# Shaping an antibody interface against an HMA domain

The target is an HMA domain-containing protein, and the sequence here may represent just one domain of it. Heavy-metal-associated (HMA) domains typically bind metal ions through a Cys-X-X-Cys motif.

Target sequence: MKKVMKIEGMSCGHCQARVEKALSEINGVTAKVNLGKKEAVIEYSSDIKDDVFVNAVTEAGYEVVSIAEKKGLFGR

The binding site spans the cysteine-bearing loop, parts of two helices and the neighbouring strands, mixing acidic side chains with hydrophobic patches and exposed backbone. The binder is an antibody Fv, made of heavy-chain and light-chain variable domains.

Starting design: VH: QVQLVQSGAEVKKPGASVKVSCKAFGYILKYFPFHWVRQAPGQGLEWVGWIILYTGYTNYAQKFQGRVTMTRDTSISTAYMELSRLRSDDTAVYYCARLSNGPTSPSIWGQGTMVTVSS VL: DIQMTQSPSSVSASVGDRVTIACRASESIYDFLNWYQQRPGKAPQLLIYAATNLYSGVPSRFSGSGSGTDFTLTINSLQPEDFATYYCQQYYGNPWTFGGGTKLEIK

Here is the predicted structure of the unmutated complex.
């Protein structure tokens, strides 16, 4: 399962690693940040509420704009 | 342009509680973080905590744990900070704010709410 | 808690002077540091974000430097409107904390 999170405040060289770490500390979750797009792509294996992802990124010091499902090839 | 407008000044006795409101006017994001910062007369700034509008998630400075409660009403874009068991050293201006952490994250401060605790 | 220590607590200077204000964190906060200006009776205003970046609308005579634990705000060629109190603030760890402030006074 994949979600795309749009994030503001990633203005430094450490921001990618910090957001990826905050999200990866959630069990069964991996994340990849694209600084240029101001986005994190979140992959997860179990049913997890959006609030869990939002709270983790916010606690790391960044602002969540939105979070949405990343649909597969046929659901785009 | 977003504006944060706070409730009016309060005078309280020791042992009472106070509840300060902060209403956001203008378009704000679903996950808008309301920070609370206080400043005693002639003193520096002290972070109290935050609440995220949509999730209701809170984080409080340890100094205020057990005495502060932050709530919100998403339908009116309003955050609340309640401080209980007031003492004279709680006398301060209480600001709500959005604290910036980047180039597109605006710095927004309410006008402040004076809370005076006296016998 | 991450403690932020500002120095000096006050400084006297004249219009046209160059002033530096130091801020030290009790542990590394990388570049997660803001600088604020507060004029009497007003809410703080952001000057510098992420240690070195000038906030929109802030005059270029303000600059920030440093990373890790040691940070500096520099004001080149002081103007009358610069006499205020300045605060650093870290947002690396909970709780977010401010320095004690530096009051900049006219000589």
């Amino acid at each position: 399962m994949k979600k795309v999170m749009k994030i503001e405040g990633m203005s430094c060289g450490h921001c990618q690693a910090r957001v990826e770490k905050a999200l990866s500390e959630i069990n069964g979750v991996t994340a990849k940040v694209n600084l240029g797009k101001k986005e994190a792509v979140i992959e997860y294996s179990s049913d997890i509420k959006d609030d869990v992802f939002v709270n983790a990124v916010t606690e790391a010091g960044y602002e969540v704009v939105s979070i949405a499902e990343k649909k597969g090839l046929f659901g785009r | 342009q977003v504006q944060l407008v706070q409730s009016g000044a309060e005078v309280k006795k020791p042992g009472a509680s106070v509840k300060v409101s902060c209403k956001a006017f203008g378009y704000i994001l679903k996950y808008f973080p309301f920070h609370w910062v206080r400043q005693a007369p002639g003193q520096g700034l002290e972070w109290v905590g935050w609440i995220i509008l949509y999730t209701g998630y809170t984080n409080y400075a340890q100094k205020f744990q057990g005495r502060v409660t932050m709530t919100r009403d998403t339908s009116i874009s309003t955050a609340y900070m309640e401080l209980s068991r007031l003492r004279s050293d709680d006398t301060a201006v209480y600001y709500c704010a959005r604290l910036s952490n980047g180039p597109t994250s605006p710095s927004i401060w309410g006008q402040g709410t004076m809370v005076t605790v006296s016998s | 808690d991450i403690q932020m220590t500002q120095s000096p607590s006050s400084v006297s200077a004249s219009v046209g002077d160059r002033v530096t204000i130091a801020c030290r964190a009790s542990e590394s906060i990388y570049d997660f540091l803001n600088w604020y200006q507060q004029r009497p009776g007003k809410a703080p205003q952001l000057l510098i974000y992420a240690a070195t970046n000038l906030y929109s609308g802030v005059p270029s005579r303000f600059s920030g430097s440093g990373s890790g634990t040691d940070f500096t705000l520099t004001i080149n060629s002081l103007q009358p409107e610069d006499f205020a109190t300045y605060y650093c603030q870290q947002y690396y760890g909970n709780p977010w904390t401010f320095g004690g402030g530096t009051k900049l006074e006219i000589k």

Residues are numbered sequentially along each chain, not by an antibody convention. All structures and binding effects described here are computed, not measured. Each candidate is made from, and compared with, the best design so far, called the parent.

## The light-chain aromatic patch

Candidate 1 combines light-chain F32Y, Y49G and Y92R. Of the two, parent and candidate, the better predicted binder is the parent, by far. In the parent, Phe32 of CDR-L1 rests against target Cys12, Arg18 and Tyr62, and framework Tyr49 meets target Ser11. Tyr92 of CDR-L3 lies against target Arg18 and hydrogen-bonds to it through the backbone.

The candidate cannot be placed reliably on the target. Removing a ring and putting arginine beside target Arg18 are both plausible costs, but no single edit can be blamed.

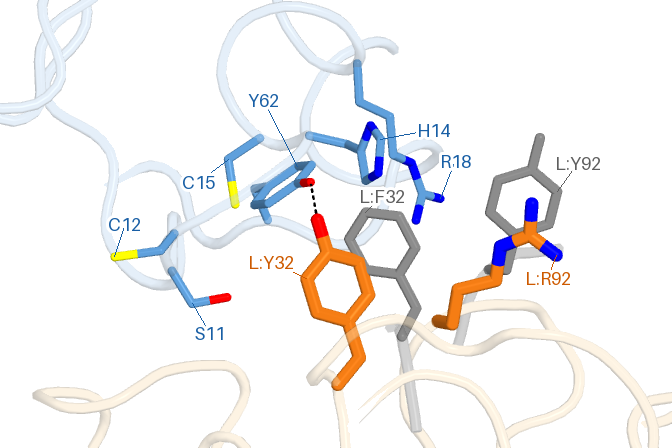
Light-chain F32Y and Y92R, with old side chains in gray, new ones in orange, and target residues including Cys12, Arg18 and Tyr62 in blue. In every panel, a dashed line is a polar contact in that particular model; a bond that most other predictions lack is treated as absent in the text.

## The CDR-H2 and CDR-H3 contacts

Candidate 2 carries heavy-chain T104K. Its predicted affinity sinks far below the parent's. Thr104 of CDR-H3 hydrogen-bonds to target Glu8, on a strand. Lysine might seem a natural partner for glutamate, but it is much longer than threonine, and target Lys38 is nearby. This parent may depend on the short hydrogen bond, though without a dependable model of the new complex the cause stays uncertain.

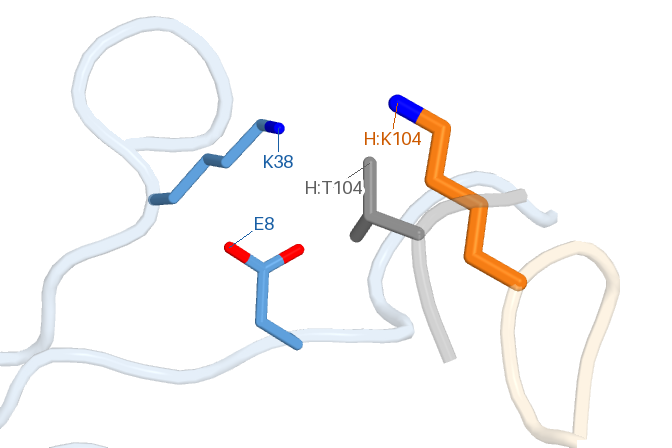
Heavy-chain T104K with target Glu8 and Lys38.

With heavy-chain I52F, candidate 3, modelled binding weakens sharply. Ile52 of CDR-H2 sits against Thr58 on a target helix, and no trustworthy bound arrangement emerges with phenylalanine. Both side chains are hydrophobic, so the likely problem is shape: a rigid ring may not fit where isoleucine does.

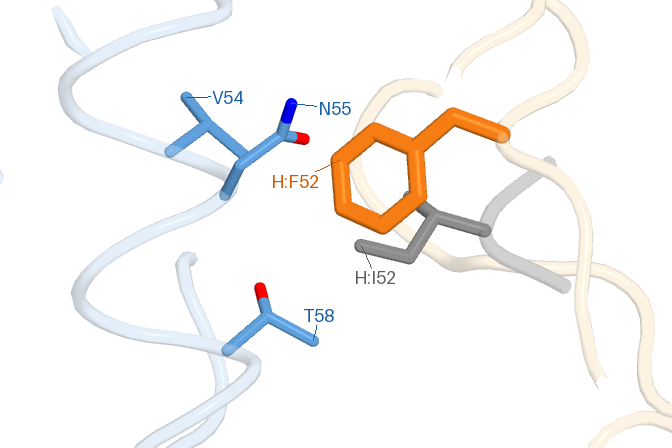
Heavy-chain I52F with target Val54, Asn55 and Thr58.

After heavy-chain G102T, candidate 4, the computed affinity is about the same. Gly102 of CDR-H3 only grazes target Gly9 and Ser11. Threonine settles against target Gly9, and heavy-chain Thr55 gains contact with target Val54. The added contact brings no clear benefit, so glycine stays.

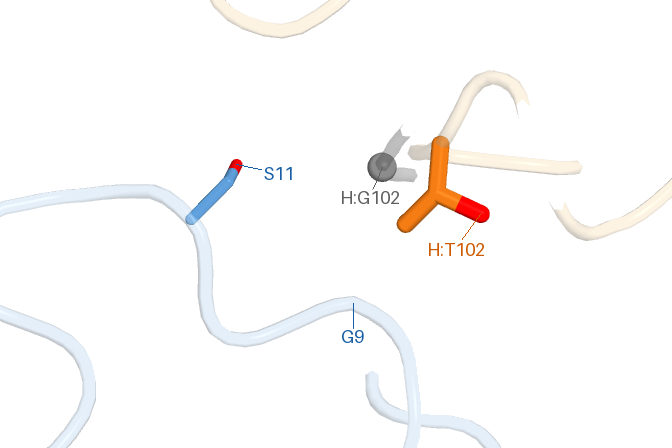
Heavy-chain G102T with target Gly9 and Ser11.

## CDR-L1 and CDR-H1

Should the binder carry light-chain Y30F, as candidate 5 does, its affinity is expected to hold steady. Either ring at this CDR-L1 position lies against target His14, suggesting that the hydroxyl adds little. The edit is not kept.

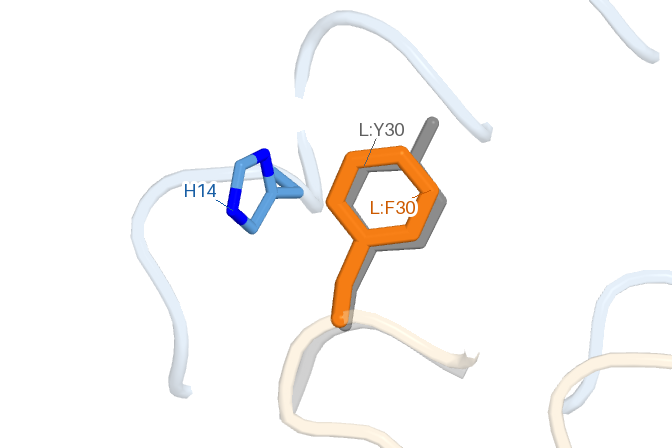
Light-chain Y30F with target His14.

Candidate 6 introduces light-chain F32R. Between it and the parent, the better predicted binder is the candidate. Arginine gives up phenylalanine's packing against target Cys12 and Arg18, stays against Tyr62, and hydrogen-bonds to the target backbone at Gly9 and Gly61. Its long reach and hydrogen-bond donors probably suit the exposed carbonyls of these loops. Although heavy-chain Leu29 loses contact with target Val65, this candidate becomes the parent.

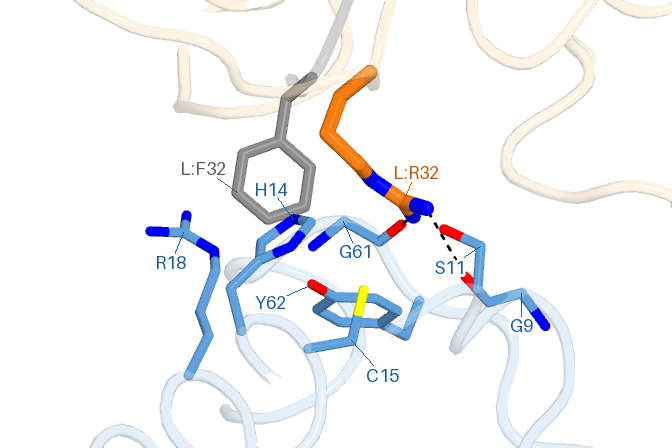
Light-chain F32R with target Gly9, Arg18, Gly61 and Tyr62.

Candidate 7 joins heavy-chain L29R to light-chain R32T and G93Y. Its predicted affinity falls below the parent's. In CDR-H1, Leu29 now lies against target Glu63, whereas its arginine replacement meets target Val65. Light-chain Gly93 only brushes target Arg18, and neither Tyr93 nor Thr32 makes a lasting contact. Light-chain Tyr92 also loses a hydrogen bond to target Arg18. Threonine is probably too short to replace the bonds from light-chain Arg32 to the target backbone, although the edits are not tested separately.

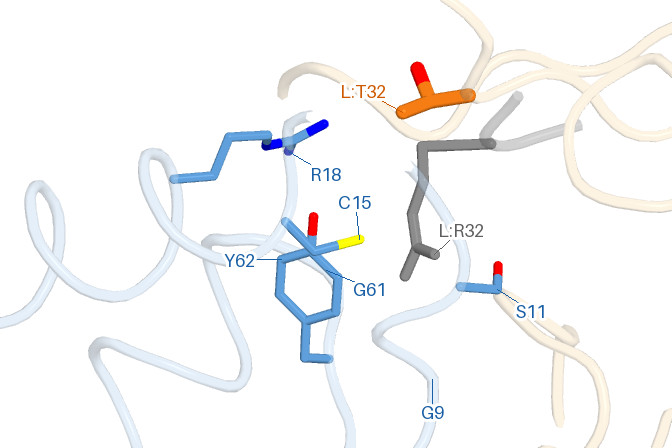
Light-chain R32T with target Gly9, Arg18, Gly61 and Tyr62.

With heavy-chain P33V, candidate 8, predicted binding improves. Pro33 of CDR-H1 rests on target Thr58, which valine scarcely reaches, so the local contact does not explain the gain. Elsewhere, heavy-chain Leu29 regains target Val65 and heavy-chain Thr55 meets target Val54. Removing proline's backbone constraint may let the loops settle onto these valines. This candidate becomes the parent.

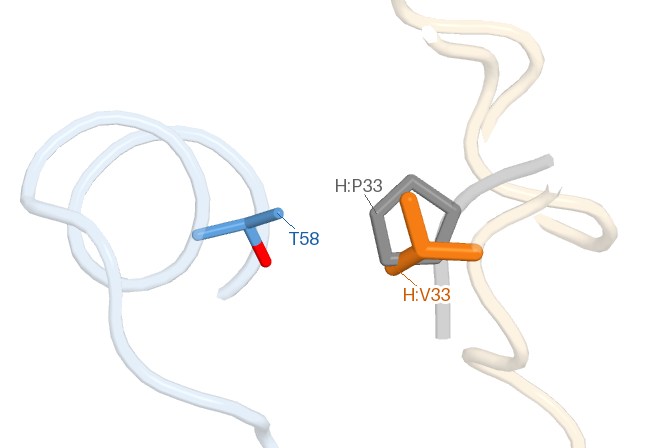
Heavy-chain P33V with target Thr58.

## Around the target's glutamates and His14

After heavy-chain R98H, candidate 9, the modelled affinity is essentially unchanged. At the base of CDR-H3, a salt bridge to target Glu63 becomes a hydrogen bond. Heavy-chain Pro103 and the Thr104 backbone gain contacts with target Glu8, and heavy-chain Thr55 packs against target Asn55. These gains may offset the lost charge pairing. The parent is retained.

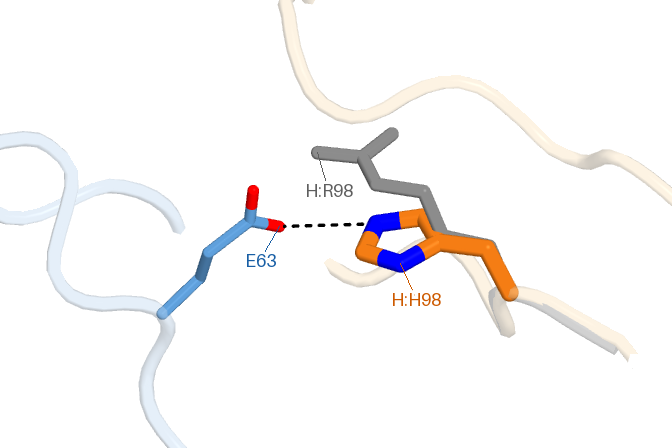
Heavy-chain R98H with target Glu63.

Should the binder carry light-chain Y30A, as in candidate 10, its affinity is predicted to stay level. Alanine gives up most of tyrosine's contact with target His14, so that packing appears dispensable. With nothing gained, tyrosine stays.

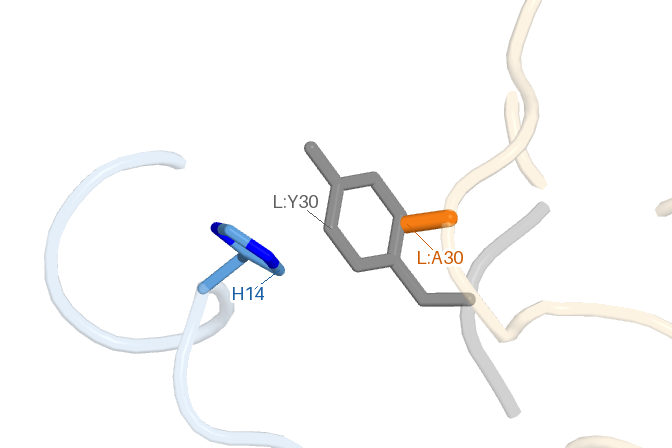
Light-chain Y30A with target His14.

Candidate 11 combines light-chain Y30N, R32Y and G93Q. Of the two designs, the parent is expected to bind better. Light-chain Asn30 still meets target His14, while Gln93 finds no stable partner. Light-chain Tyr32 packs against and hydrogen-bonds to target Tyr62, but lacks arginine's bonds to the target backbone.

Heavy-chain Asn59 gains a hydrogen bond to target Glu59, while those from heavy-chain Ser105 to target Glu63 and light-chain Asp31 to target Ser11 disappear. As in candidate 7, losing light-chain Arg32 is a plausible cause, but it is not isolated.

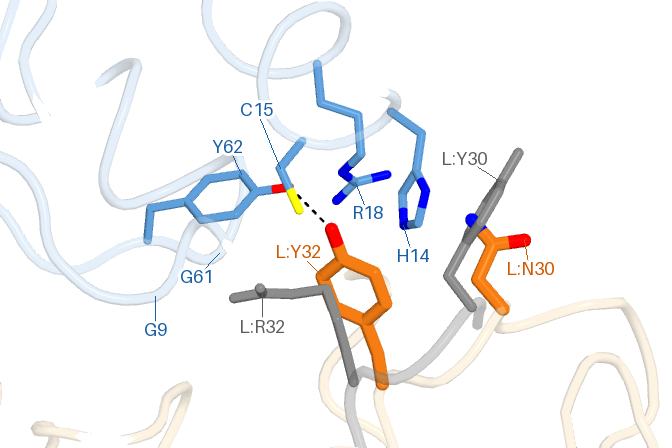
Light-chain R32Y and Y30N with target Gly9, His14, Gly61 and Tyr62.

## The CDR-H3 and CDR-L3 loops

Candidate 12 repeats heavy-chain T104K on the current parent. Its predicted affinity stays about level, and the edit is not kept. The hydrogen bond to target Glu8 is lost, and lysine sits near the like charge of target Lys38. These contacts do not explain why the edit is now tolerated. Light-chain F32R and heavy-chain P33V, both absent from candidate 2, may together make the interface more forgiving.

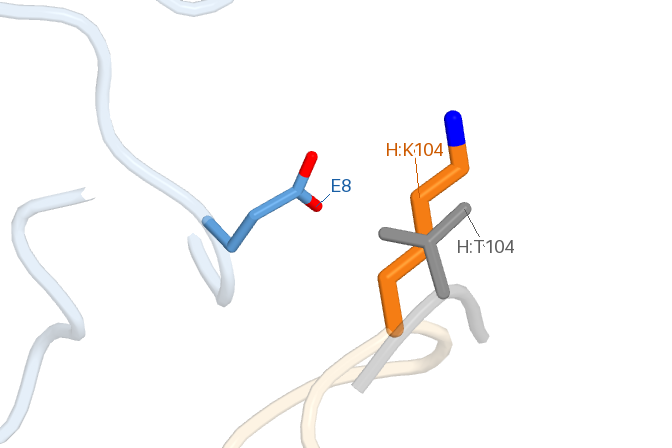
Heavy-chain T104K with target Glu8.

With light-chain Y91A, candidate 13, computed binding holds steady. Either residue at this CDR-L3 position only skims target Gly61. Light-chain Tyr30 and Tyr92 gain hydrogen bonds to target His14, and Tyr92 also packs against it, but the rearrangement offers no clear advantage. The parent stands.

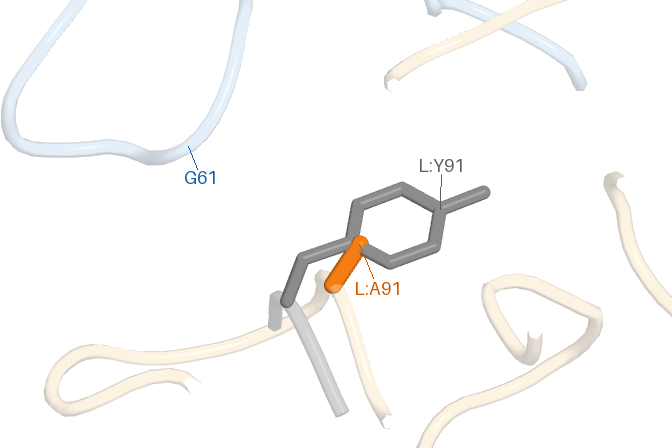
Light-chain Y91A with target Gly61.

After heavy-chain R98H with light-chain N53S and N94H, candidate 14, the predicted affinity is higher. Heavy-chain His98 again replaces the salt bridge to target Glu63 with a hydrogen bond, and heavy-chain Pro103 and Thr104 again gain contacts with target Glu8. In CDR-L3, Asn94 bonds to the backbone of target Glu59, whereas His94 packs against that residue, and heavy-chain Asn59 gains a hydrogen bond to it. Position 53 of CDR-L2 makes no persistent contact before or after.

Since R98H alone is neutral, the gain presumably needs at least one light-chain edit, with N94H the more direct suspect. All three edits carry forward.

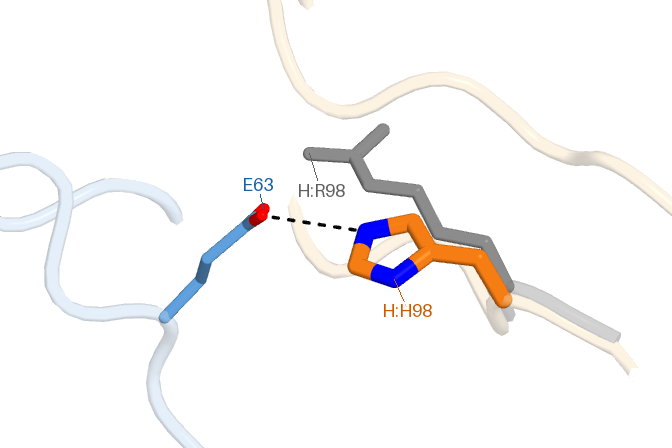
Heavy-chain R98H beside target Glu63.

Should the binder carry heavy-chain Y54F, N101I and G102R, as candidate 15 does, its affinity is expected to fall. Either ring at position 54 of CDR-H2 hardly reaches target Asp51. In CDR-H3, Ile101 keeps asparagine's contact with target Glu63 and adds target Tyr62, while Arg102 forms salt bridges to target Glu8 and Glu63.

However, target Glu8 loses its packing with heavy-chain Pro103 and its bond to the heavy-chain Thr104 backbone. The new salt bridges may not repay a disturbed loop, though the edits' shares are unknown. None is kept.

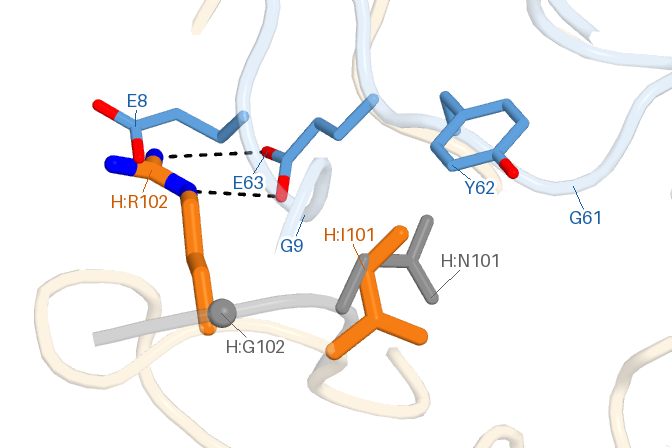
Heavy-chain N101I and G102R with target Glu8, Tyr62 and Glu63.

## The whole interface

The best design is candidate 14, carrying heavy-chain P33V and R98H and light-chain F32R, N53S and N94H. It is predicted to bind far better than the starting design, and its interface is modelled with confidence.

Final design: VH: QVQLVQSGAEVKKPGASVKVSCKAFGYILKYFVFHWVRQAPGQGLEWVGWIILYTGYTNYAQKFQGRVTMTRDTSISTAYMELSRLRSDDTAVYYCAHLSNGPTSPSIWGQGTMVTVSS VL: DIQMTQSPSSVSASVGDRVTIACRASESIYDRLNWYQQRPGKAPQLLIYAATSLYSGVPSRFSGSGSGTDFTLTINSLQPEDFATYYCQQYYGHPWTFGGGTKLEIK

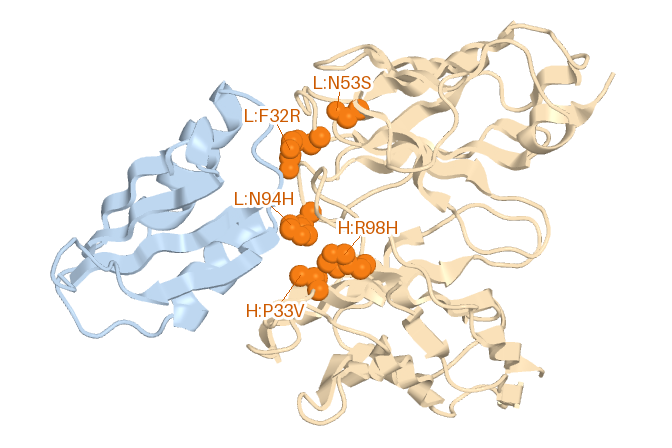
The final complex, with the target in pale blue, the binder in pale orange, and side chains that differ from the start as orange spheres.

On the light chain, the predictions favor arginine at position 32, a long hydrogen-bond donor that reaches the target backbone at Gly9 and Gly61. Light-chain Asp31, Tyr92 and His94 meet target Ser11, Arg18 and Glu59, respectively, while light-chain positions 30 and 91 tolerate alanine.

On the heavy chain, they favor valine over proline at 33, with Leu29, Tyr31, Trp50 and Ile52 providing hydrophobic cover for target Val54, Thr58, Val64, Val65 and Ile67. Modest polar side chains serve the target's polar groups: heavy-chain Thr55 for Asn55, Asn59 for Glu59, Thr104 for Glu8, and His98 and Ser105 for Glu63.

The predictions argue against phenylalanine at heavy-chain 52, giving up light-chain Arg32, or changing the light-chain aromatic patch wholesale. Lysine at heavy-chain 104 is neutral at best, and the target's acidic surface is not reason enough to add positive charge to CDR-H3.